# Fitting a minibinder to a sigma factor

How does a small protein hold on to a surface that is both greasy and charged? Exposed hydrocarbon calls for a close nonpolar fit, while arginines call for polar partners or access to water. Our target poses just this problem. It is a sigma factor from Pseudomonadota, possibly a single domain of the protein.

The target sequence: MSPNSHTAPSADAGLQDFERHRPRLFGLAYRMLGQRAEAEDLVQDVWLRWQDSERAAIAQPEAWLVTTATRLAIDRLRRLRVEREHYAVFWLPEPLV

We start from a 72-residue minibinder: MSRSERIIRIVAATFNRIIQIAEANSGNGSPDPDTIEDFRRIFPDLAELYRDDAEMTRELRRLFRRYRRRLA

Co-folded model of the target and the binder:
């Protein structure tokens, strides 16, 4: 959504707030997760939660967004670590091949 | 810089950004309570994630103590 059409058919101030901060959210996610695809998925998750939130009640949008992204990134790291610990034998080749 | 050091710096930067935004909006440095509660939940999650990393655990504990008064 371009800023010059925010009163157009989907005039969504929430989208503009999100897009203003998207580069910071992606950078945060990429540095925490280490992979572009994971960071893009995380930013999409933040967007979906932002859409589902009561945005008018969020007093500090950027603070909410960076906190949400940080928590989601940590959740992903936790799940990935647990999965690696549980399935390491099944998913990774032996180092002594 | 290790991934662990990077994560600690990002968490600290996130909190500092929350404070900075609150100061800009209210002048007294009081972040939105719901956002602070969401941020607080990061610490037990990180503690579990890095339970076997003594340096990360030490840094996380120090970070929590730094922000404890603002989080209470």
């Amino acid at each position: 959504m371009s800023p010059n059409s925010h009163t157009a058919p989907s005039a969504d101030a929430g989208l503009q707030d999100f897009e203003r901060h998207r580069p910071r959210l992606f950078g945060l996610a990429y540095r925490m997760l280490g992979q572009r695809a994971e960071a893009e998925d995380l930013v999409q998750d933040v967007w979906l939660r932002w859409q589902d939130s009561e945005r008018a009640a969020i007093a500090q949008p950027e603070a909410w967004l960076v906190t949400t992204a940080t928590r989601l990134a940590i959740d992903r790291l936790r799940r990935l670590r647990v999965e690696r610990e549980h399935y390491a034998v099944f998913w990774l080749p032996e180092p002594l091949v | 810089m290790s991934r662990s050091e990077r994560i600690i710096r990002i968490v600290a930067a996130t909190f500092n950004r929350i404070i900075q935004i609150a100061e800009a909006n209210s002048g007294n440095g009081s972040p939105d309570p719901d956002t602070i509660e969401d941020f607080r939940r990061i610490f037990p999650d990180l503690a579990e994630l890095y339970r076997d990393d003594a340096e990360m655990t030490r840094e996380l504990r120090r970070l929590f103590r730094r922000y404890r008064r603002r989080l209470a």

All the structures and outcomes we discuss are computed, and none is measured.

At the start, the binder's first helix lies across the target's Leu28, Met32, Ala63 and Val66. A loop passes the target's Gln60, and the binder's second helix runs along the target's Arg71, Ile74, Arg78 and Arg81. A script chooses edits to the binder, and each candidate is made from and compared with the best so far, which we call the working design.

## 1. Binder position 41

We begin with Arg41 to Lys, and it is strongly favored by the calculation. In the binder's second helix, arginine rests against the target's Arg71, putting like charges close together. Lysine does the same, so the contacts leave the gain unexplained. Perhaps its slimmer, flexible side chain is easier to accommodate there. Lys41 enters the working design.

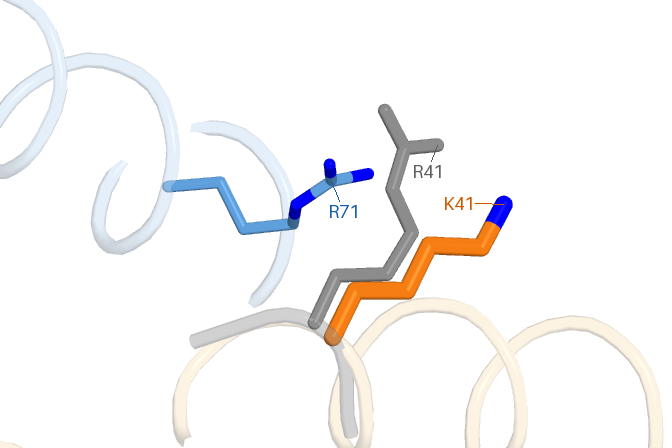
Arg41 to Lys beside the target's Arg71, with the old side chain gray, the new one orange and the target's residues blue. These views use one predicted model apiece and draw its polar contacts as dashes; only those that persist from model to model count as bonds in the text.

## 2. Binder position 22

Ala22 to Tyr is disfavored by the calculation. The alanine, in the first helix, only grazes the target's Gln60, whereas the ring lies against the target's Gln60 and Ala63. But the binder's Ser30 and Asp32 lose backbone hydrogen bonds with that glutamine, and its Thr14 loses the bond to the target's Thr70. The added bulk may disturb the fit, and we keep alanine.

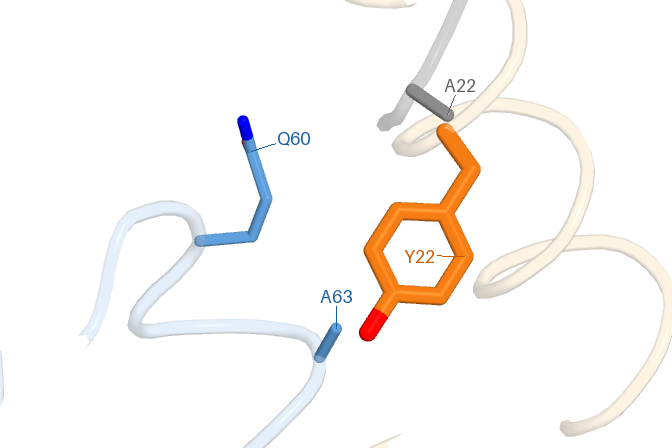
Ala22 to Tyr, with the target's Gln60 and Ala63.

## 3. Binder positions 10 and 19

Next come Ile10 to Val and Ile19 to Val, a pair the calculation favors. Both trim a carbon from the first helix. Val10 retains isoleucine's contacts with the target's Leu28, Arg31 and Met32, while position 19 has no lasting contact with the target in either form. The binder's Asp45 gives up a salt bridge to the target's Arg78, but also escapes the like charge of the target's Asp75. We cannot tell which edit helps, and both are carried forward.

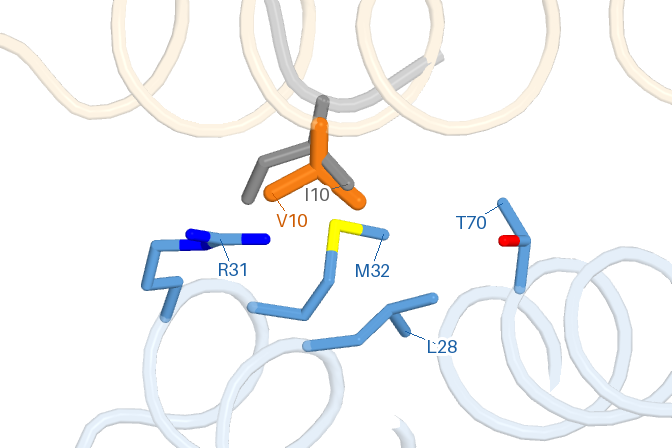
Ile10 to Val, with the target's Leu28, Arg31, Met32 and Thr70.

## 4. Binder position 42

With Ile42 to Val, the calculation shows no real preference. Isoleucine reaches from the second helix to the target's Thr70, Arg71 and Ile74, and valine reaches only Ile74. The nonpolar contact that survives may be enough for this position. The working design keeps isoleucine.

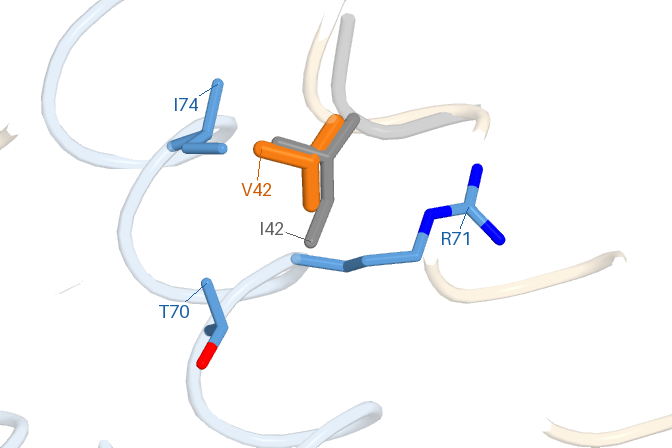
Ile42 to Val, with the target's Thr70, Arg71 and Ile74.

## 5. Binder position 38

The edit Asp38 to Gly is strongly disfavored. Aspartate forms a salt bridge from the second helix to the target's Arg71, while glycine merely brushes that arginine and the target's Thr67. Losing a polar partner for the arginine is a likely cost, and glycine also tends to loosen helices. The binder's Asp45 regains its bridge to the target's Arg78, again near the target's Asp75, without rescuing the candidate. Asp38 stays.

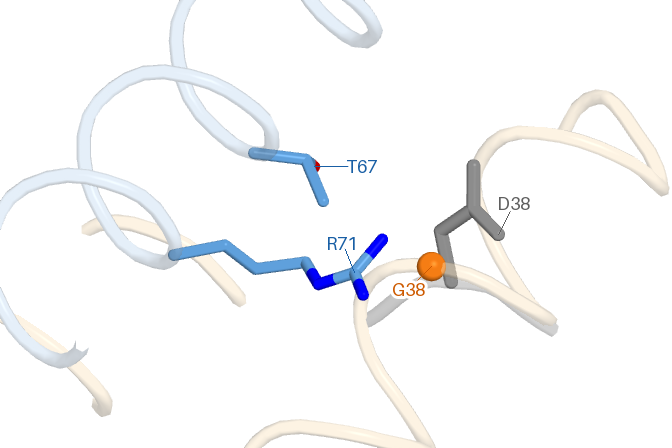
Asp38 to Gly, with the target's Thr67 and Arg71.

## 6. Binder positions 4 and 46

Here we combine Ser4 to Asp with Leu46 to Ala, and the calculation strongly disfavors the result. Position 4, early in the first helix, stays clear of the target either way. In the second helix, Leu46 covers the target's Ile74, which alanine hardly reaches, and the binder's Ile42 loses contact with it too. Uncovering this nonpolar side chain is a plausible cause, though the edits are not tested apart. We take neither.

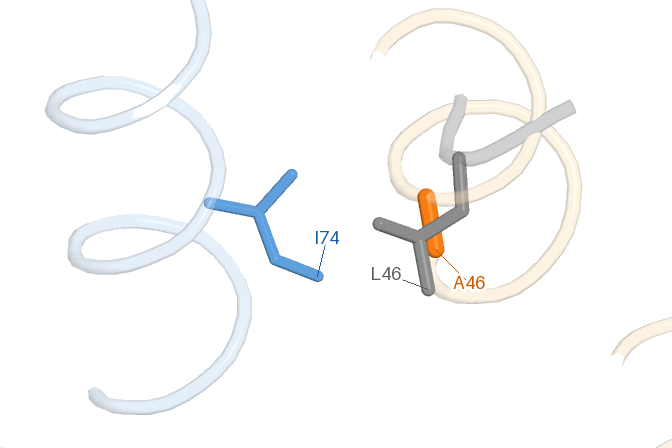
Leu46 to Ala, with the target's Ile74.

## 7. Binder positions 3, 7, 14 and 18

Arg3 to Glu, Ile7 to Val, Thr14 to Ser and Ile18 to Leu together are favored by the calculation. All lie in the first helix. Glu3 skims the target's Leu77, which the arginine did not, while Val7 lets go of that leucine and stays on the target's Met32. Ser14 preserves the hydrogen bond to the target's Thr70 and now nestles against it, leaving the target's Val66. Leu18 picks up that valine while keeping isoleucine's contact with the target's Ala63.

The binder's loop adjusts too: Gly29 gains a backbone hydrogen bond with the target's Gln60, and Pro31 settles on the target's Ala63. The helix may be seated better, but no edit can claim the credit alone. All four join the working design.

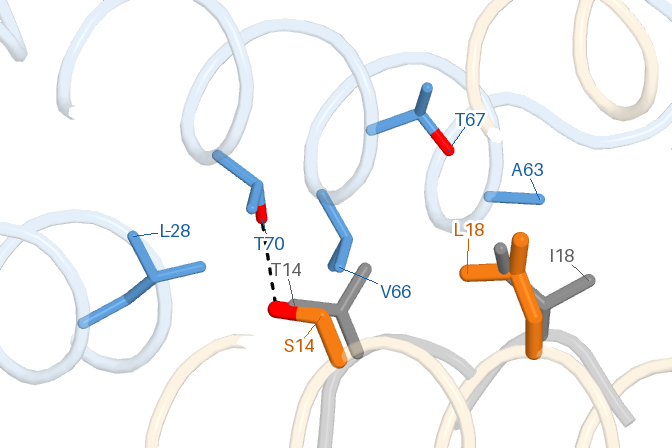
Thr14 to Ser and Ile18 to Leu, with the target's Leu28, Ala63, Val66, Thr67 and Thr70.

## 8. Binder positions 21, 25, 32 and 38

Now take Ile21 to Met, Asn25 to Ser, Asp32 to Tyr and Asp38 to His, a set that is heavily disfavored. In the first helix, Met21 and Ser25 both lose touch with the target's Gln60. In the loop, Asp32 hydrogen-bonds to the backbone of the target's Ala59 and Gln60; tyrosine still bonds to Gln60 but leaves Ala59. His38 gives up the salt bridge to the target's Arg71, and the binder's Ser14 loses its bond to the target's Thr70. Any of these losses could contribute, and the set is dropped.

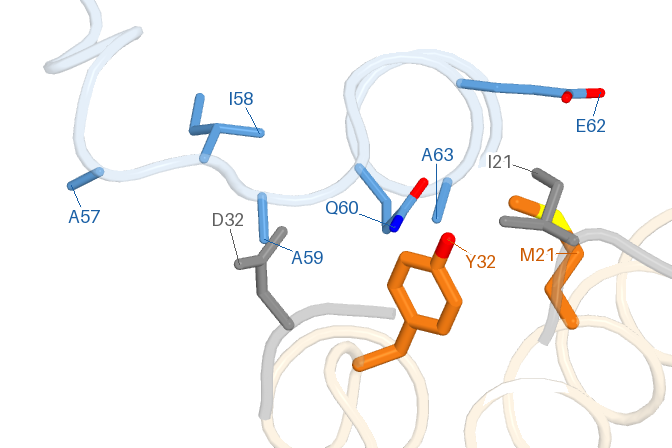
Asp32 to Tyr and Ile21 to Met, with the target's Ala57, Ile58, Ala59, Gln60, Glu62 and Ala63.

## 9. Binder position 25

Asn25 to Phe, on its own, is strongly disfavored by the calculation. The asparagine, late in the first helix, makes only glancing contact with the target's Gln60. The candidate has no reliable placement on the target, so we have no new contacts to read. A large ring may crowd this corner or upset the adjoining loop. We keep asparagine.

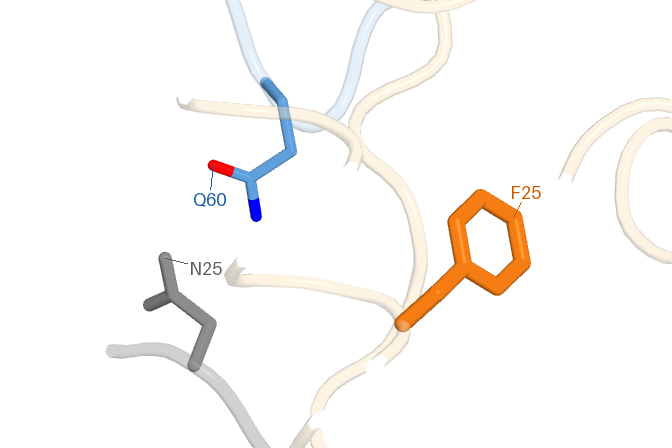
Asn25 to Phe, laid onto the earlier design's pose, with the target's Gln60.

## 10. Binder position 18

For Leu18 to Asn, the calculation is strongly unfavorable. Leucine lies on the target's Ala63 and Val66. Asparagine keeps the alanine contact and adds a hydrogen bond to the target's Thr67, but loses the valine. Burying an amide means stripping away its water, and the new bond probably cannot repay both that and the lost nonpolar contact. Leu18 remains.

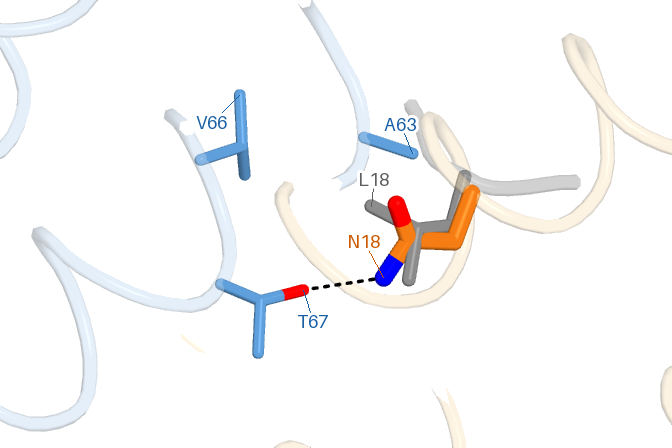
Leu18 to Asn, with the target's Ala63, Val66 and Thr67.

## 11. Binder positions 10, 38, 39 and 49

This candidate carries Val10 to Ala, Asp38 to Glu, Phe39 to Tyr and Leu49 to Trp, and it is disfavored by a wide margin. Ala10 still meets the target's Met32 but falls short of its Leu28 and Arg31. Glu38 has aspartate's charge yet fails to bridge to the target's Arg71. Farther along the second helix, Tyr39 adds the target's Thr70 to an existing contact with its Thr67, and Trp49 stays against the target's Arg78 and Arg81 but loses the backbone hydrogen bond with the latter. We cannot apportion the blame, and we adopt none of them.

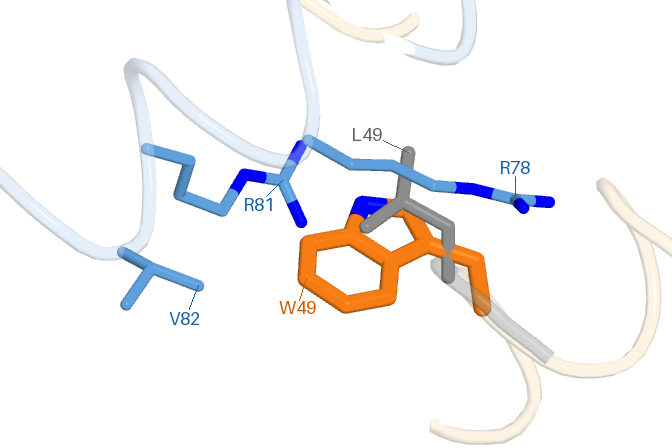
Leu49 to Trp, with the target's Arg78, Arg81 and Val82.

## 12. Binder position 45

Asp45 to Glu is neither favored nor disfavored. The longer side chain gains a salt bridge from the second helix to the target's Arg71, while remaining, like aspartate, near the target's negative Asp75. An exposed ion pair competes with water, which may be why this one brings no clear benefit. Aspartate stays.

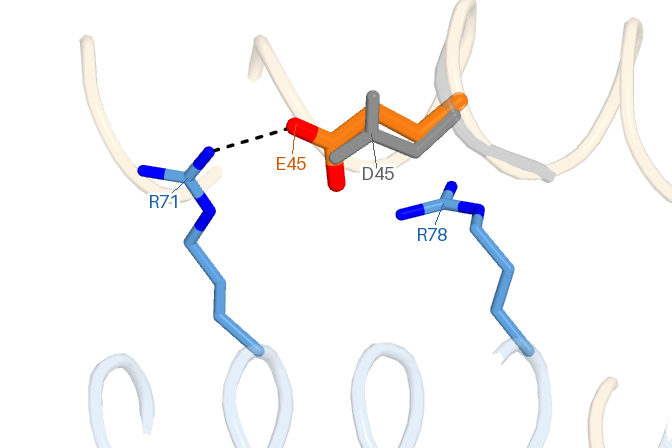
Asp45 to Glu, with the target's Arg71 and Arg78.

## 13. Binder positions 13, 17, 32 and 49

We turn to Ala13 to Leu, Arg17 to Tyr, Asp32 to Glu and Leu49 to Ile, which the calculation strongly disfavors. No dependable complex emerges, so we can only consider what is put at risk. Ala13 just grazes the target's Arg31, and Arg17 forms a salt bridge to the target's Glu62 that tyrosine cannot make. Asp32 bonds to the backbone of the target's loop, and Leu49 rests on the target's Arg78 and Arg81. The cause is unresolved, and the working design stands.

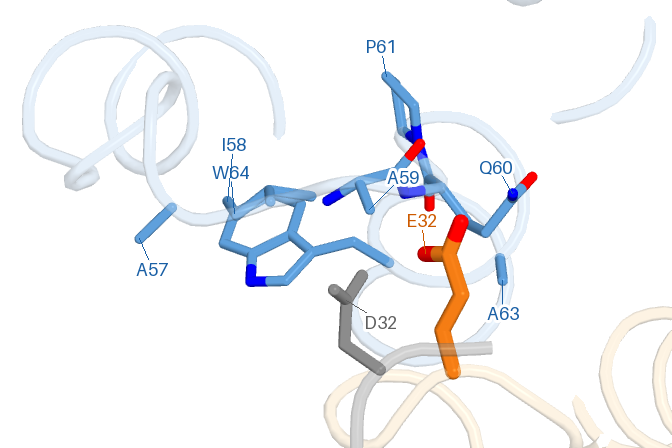
Asp32 to Glu, laid onto the earlier design's pose, with the target's Ala57, Ile58, Ala59, Gln60, Pro61, Ala63 and Trp64.

## 14. Binder positions 7, 21, 29 and 45

Val7 to Tyr, Ile21 to His, Gly29 to Leu and Asp45 to Tyr make a candidate that is sharply disfavored. Its position on the target is uncertain. In the working design, Val7 meets the target's Met32, Ile21 covers the target's Gln60, Glu62 and Ala63, Gly29 bonds to that glutamine, and Asp45 lies near the target's Asp75. Every replacement is bulkier, so crowding is possible, but only a guess. We leave them behind.

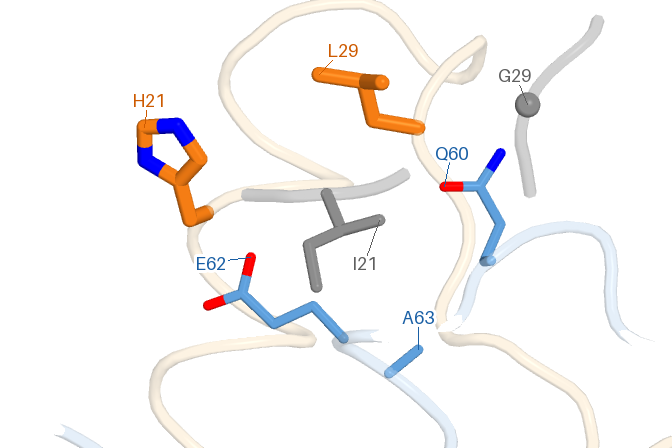
Ile21 to His and Gly29 to Leu, laid onto the earlier design's pose, with the target's Gln60, Glu62 and Ala63.

## 15. Binder positions 6, 17, 41 and 46

The edits here are Arg6 to Leu, Arg17 to His, Lys41 to Asn and Leu46 to Tyr, and the calculation comes down heavily against them. Again the binder's placement is unreliable. Leucine cannot supply Arg6's side-chain hydrogen bond to the backbone of the target's Arg31, and mostly neutral histidine is a doubtful substitute for Arg17 opposite the target's Glu62. The other edits alter the residues lying on the target's Arg71 and Ile74. No single cause can be picked out, and none is kept.

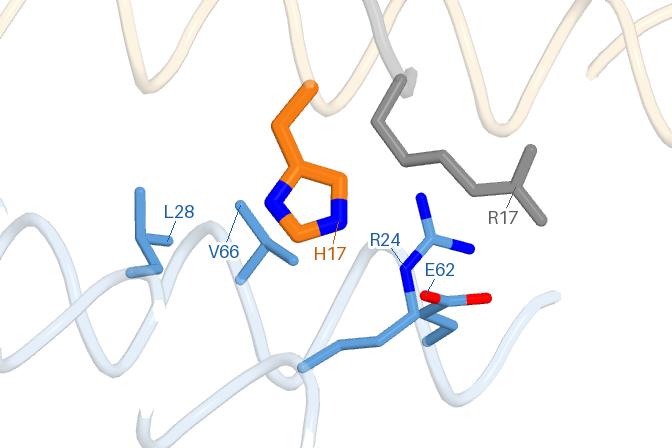
Arg17 to His, with the target's Arg24, Leu28, Glu62 and Val66.

## 16. Binder position 31

Pro31 to Val leaves the calculation essentially indifferent. Both residues reach from the loop to the target's Ala63. A small nonpolar side chain seems sufficient here, even without proline's rigid ring. We stay with proline.

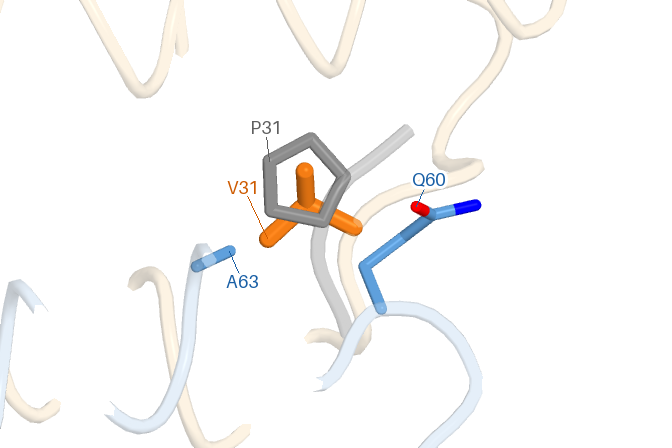
Pro31 to Val, with the target's Gln60 and Ala63.

## 17. Binder positions 7, 11, 31 and 41

Consider Val7 to Met, Val11 to Leu, Pro31 to Leu and Lys41 to Glu, which together are strongly disfavored. Met7 stays on the target's Met32, and position 11 remains at the fringe of the interface. Leu31 has only slight contact with the target's Ala63, where proline sat closely. Glu41 turns the like-charge pairing with the target's Arg71 into a salt bridge. Meanwhile the binder's Ser14 and Gly29 lose their hydrogen bonds with the target's Thr70 and Gln60, respectively. The larger side chains may shift the fit, and we cannot judge the glutamate by itself. The set is discarded.

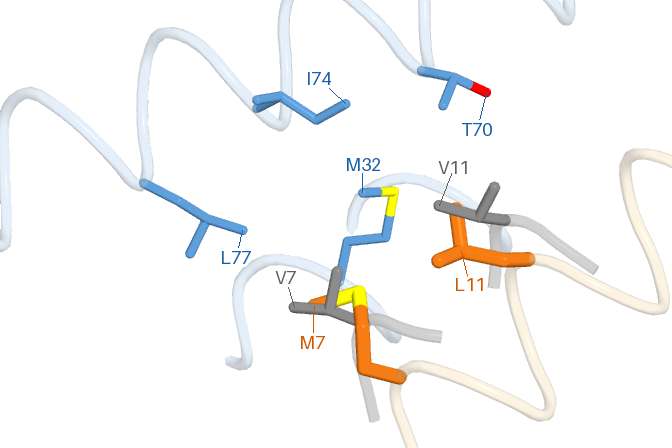
Val7 to Met and Val11 to Leu, with the target's Met32, Thr70, Ile74 and Leu77.

## 18. Binder position 29

The calculation disfavors the edit Gly29 to Asp. This loop position keeps its backbone hydrogen bond with the target's Gln60, but the binder's nearby Asp32 loses its bond to that residue's backbone. Glycine may permit a loop shape that a residue with a side chain strains. Gly29 is retained.

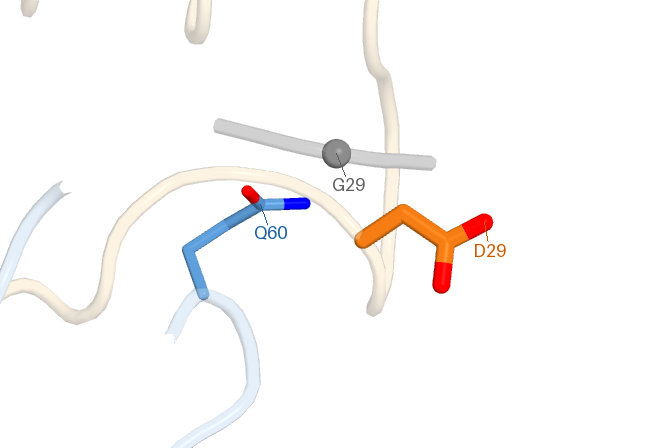
Gly29 to Asp, with the target's Gln60.

## 19. Binder position 38

Asp38 to Ser comes out about even in the calculation. A hydrogen bond to the target's Arg71 replaces the salt bridge. Glycine, histidine and glutamate all failed to engage that arginine from here, and their candidates were disfavored, although only glycine was tested alone. We can infer that a short, well-placed polar group matters more than charge. The working design keeps aspartate.

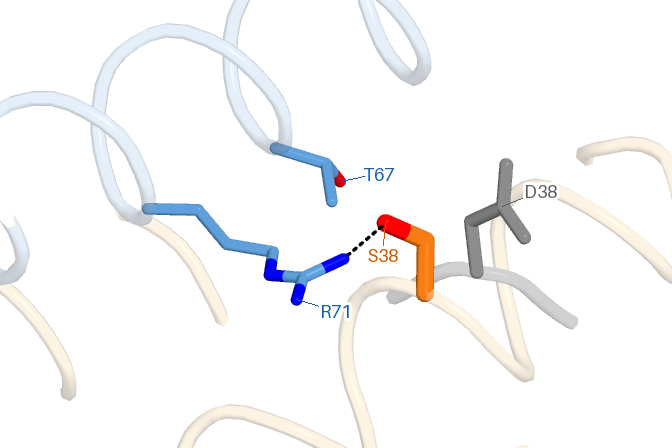
Asp38 to Ser, with the target's Thr67 and Arg71.

## What the predictions favor

The best design overall is candidate 7, which the calculation strongly favors over the start. It carries Arg3 to Glu, Ile7 to Val, Ile10 to Val, Thr14 to Ser, Ile18 to Leu, Ile19 to Val and Arg41 to Lys, and its interface is predicted with confidence.

Its sequence: MSESERVIRVVAASFNRLVQIAEANSGNGSPDPDTIEDFRKIFPDLAELYRDDAEMTRELRRLFRRYRRRLA

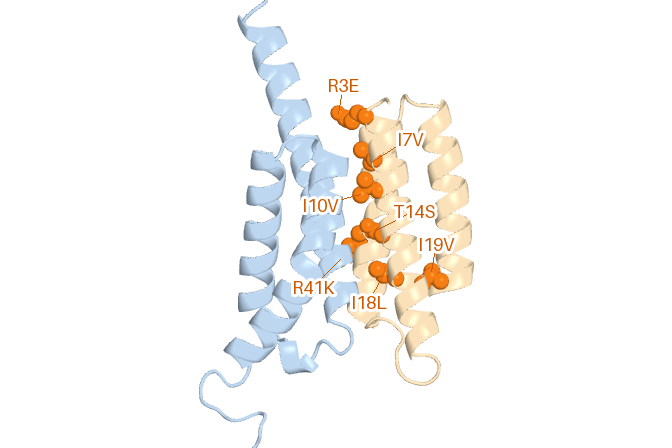
The whole final complex, with the target pale blue, the binder pale orange and the side chains that differ from the start as orange spheres.

So what does this target ask of a binder? The predictions favor modestly sized nonpolar side chains on its greasy patches. The binder's Val7 and Val10 cover the target's Met32, its Leu18 and Ile21 cover the region around the target's Ala63, and its Leu46 and Ile42 cover the target's Ile74, with valine also tolerated at 42. The binder's Leu49 lies against the target's Arg78 and Arg81.

Among polar groups, the predictions favor aspartate or serine at binder position 38 and lysine over arginine at 41, both facing the target's Arg71. The best design also pairs its Ser14 with the target's Thr70, its Arg17 with the target's Glu62, and its Gly29 and Asp32 with the target's Gln60. Of these, only glycine's role is tested by a single edit.

The predictions argue against aromatic rings at binder positions 22 and 25, asparagine at 18, aspartate at 29 and glycine at 38. They also give no reason to chase a new hydrogen bond or salt bridge for its own sake, least of all at the expense of a close nonpolar fit.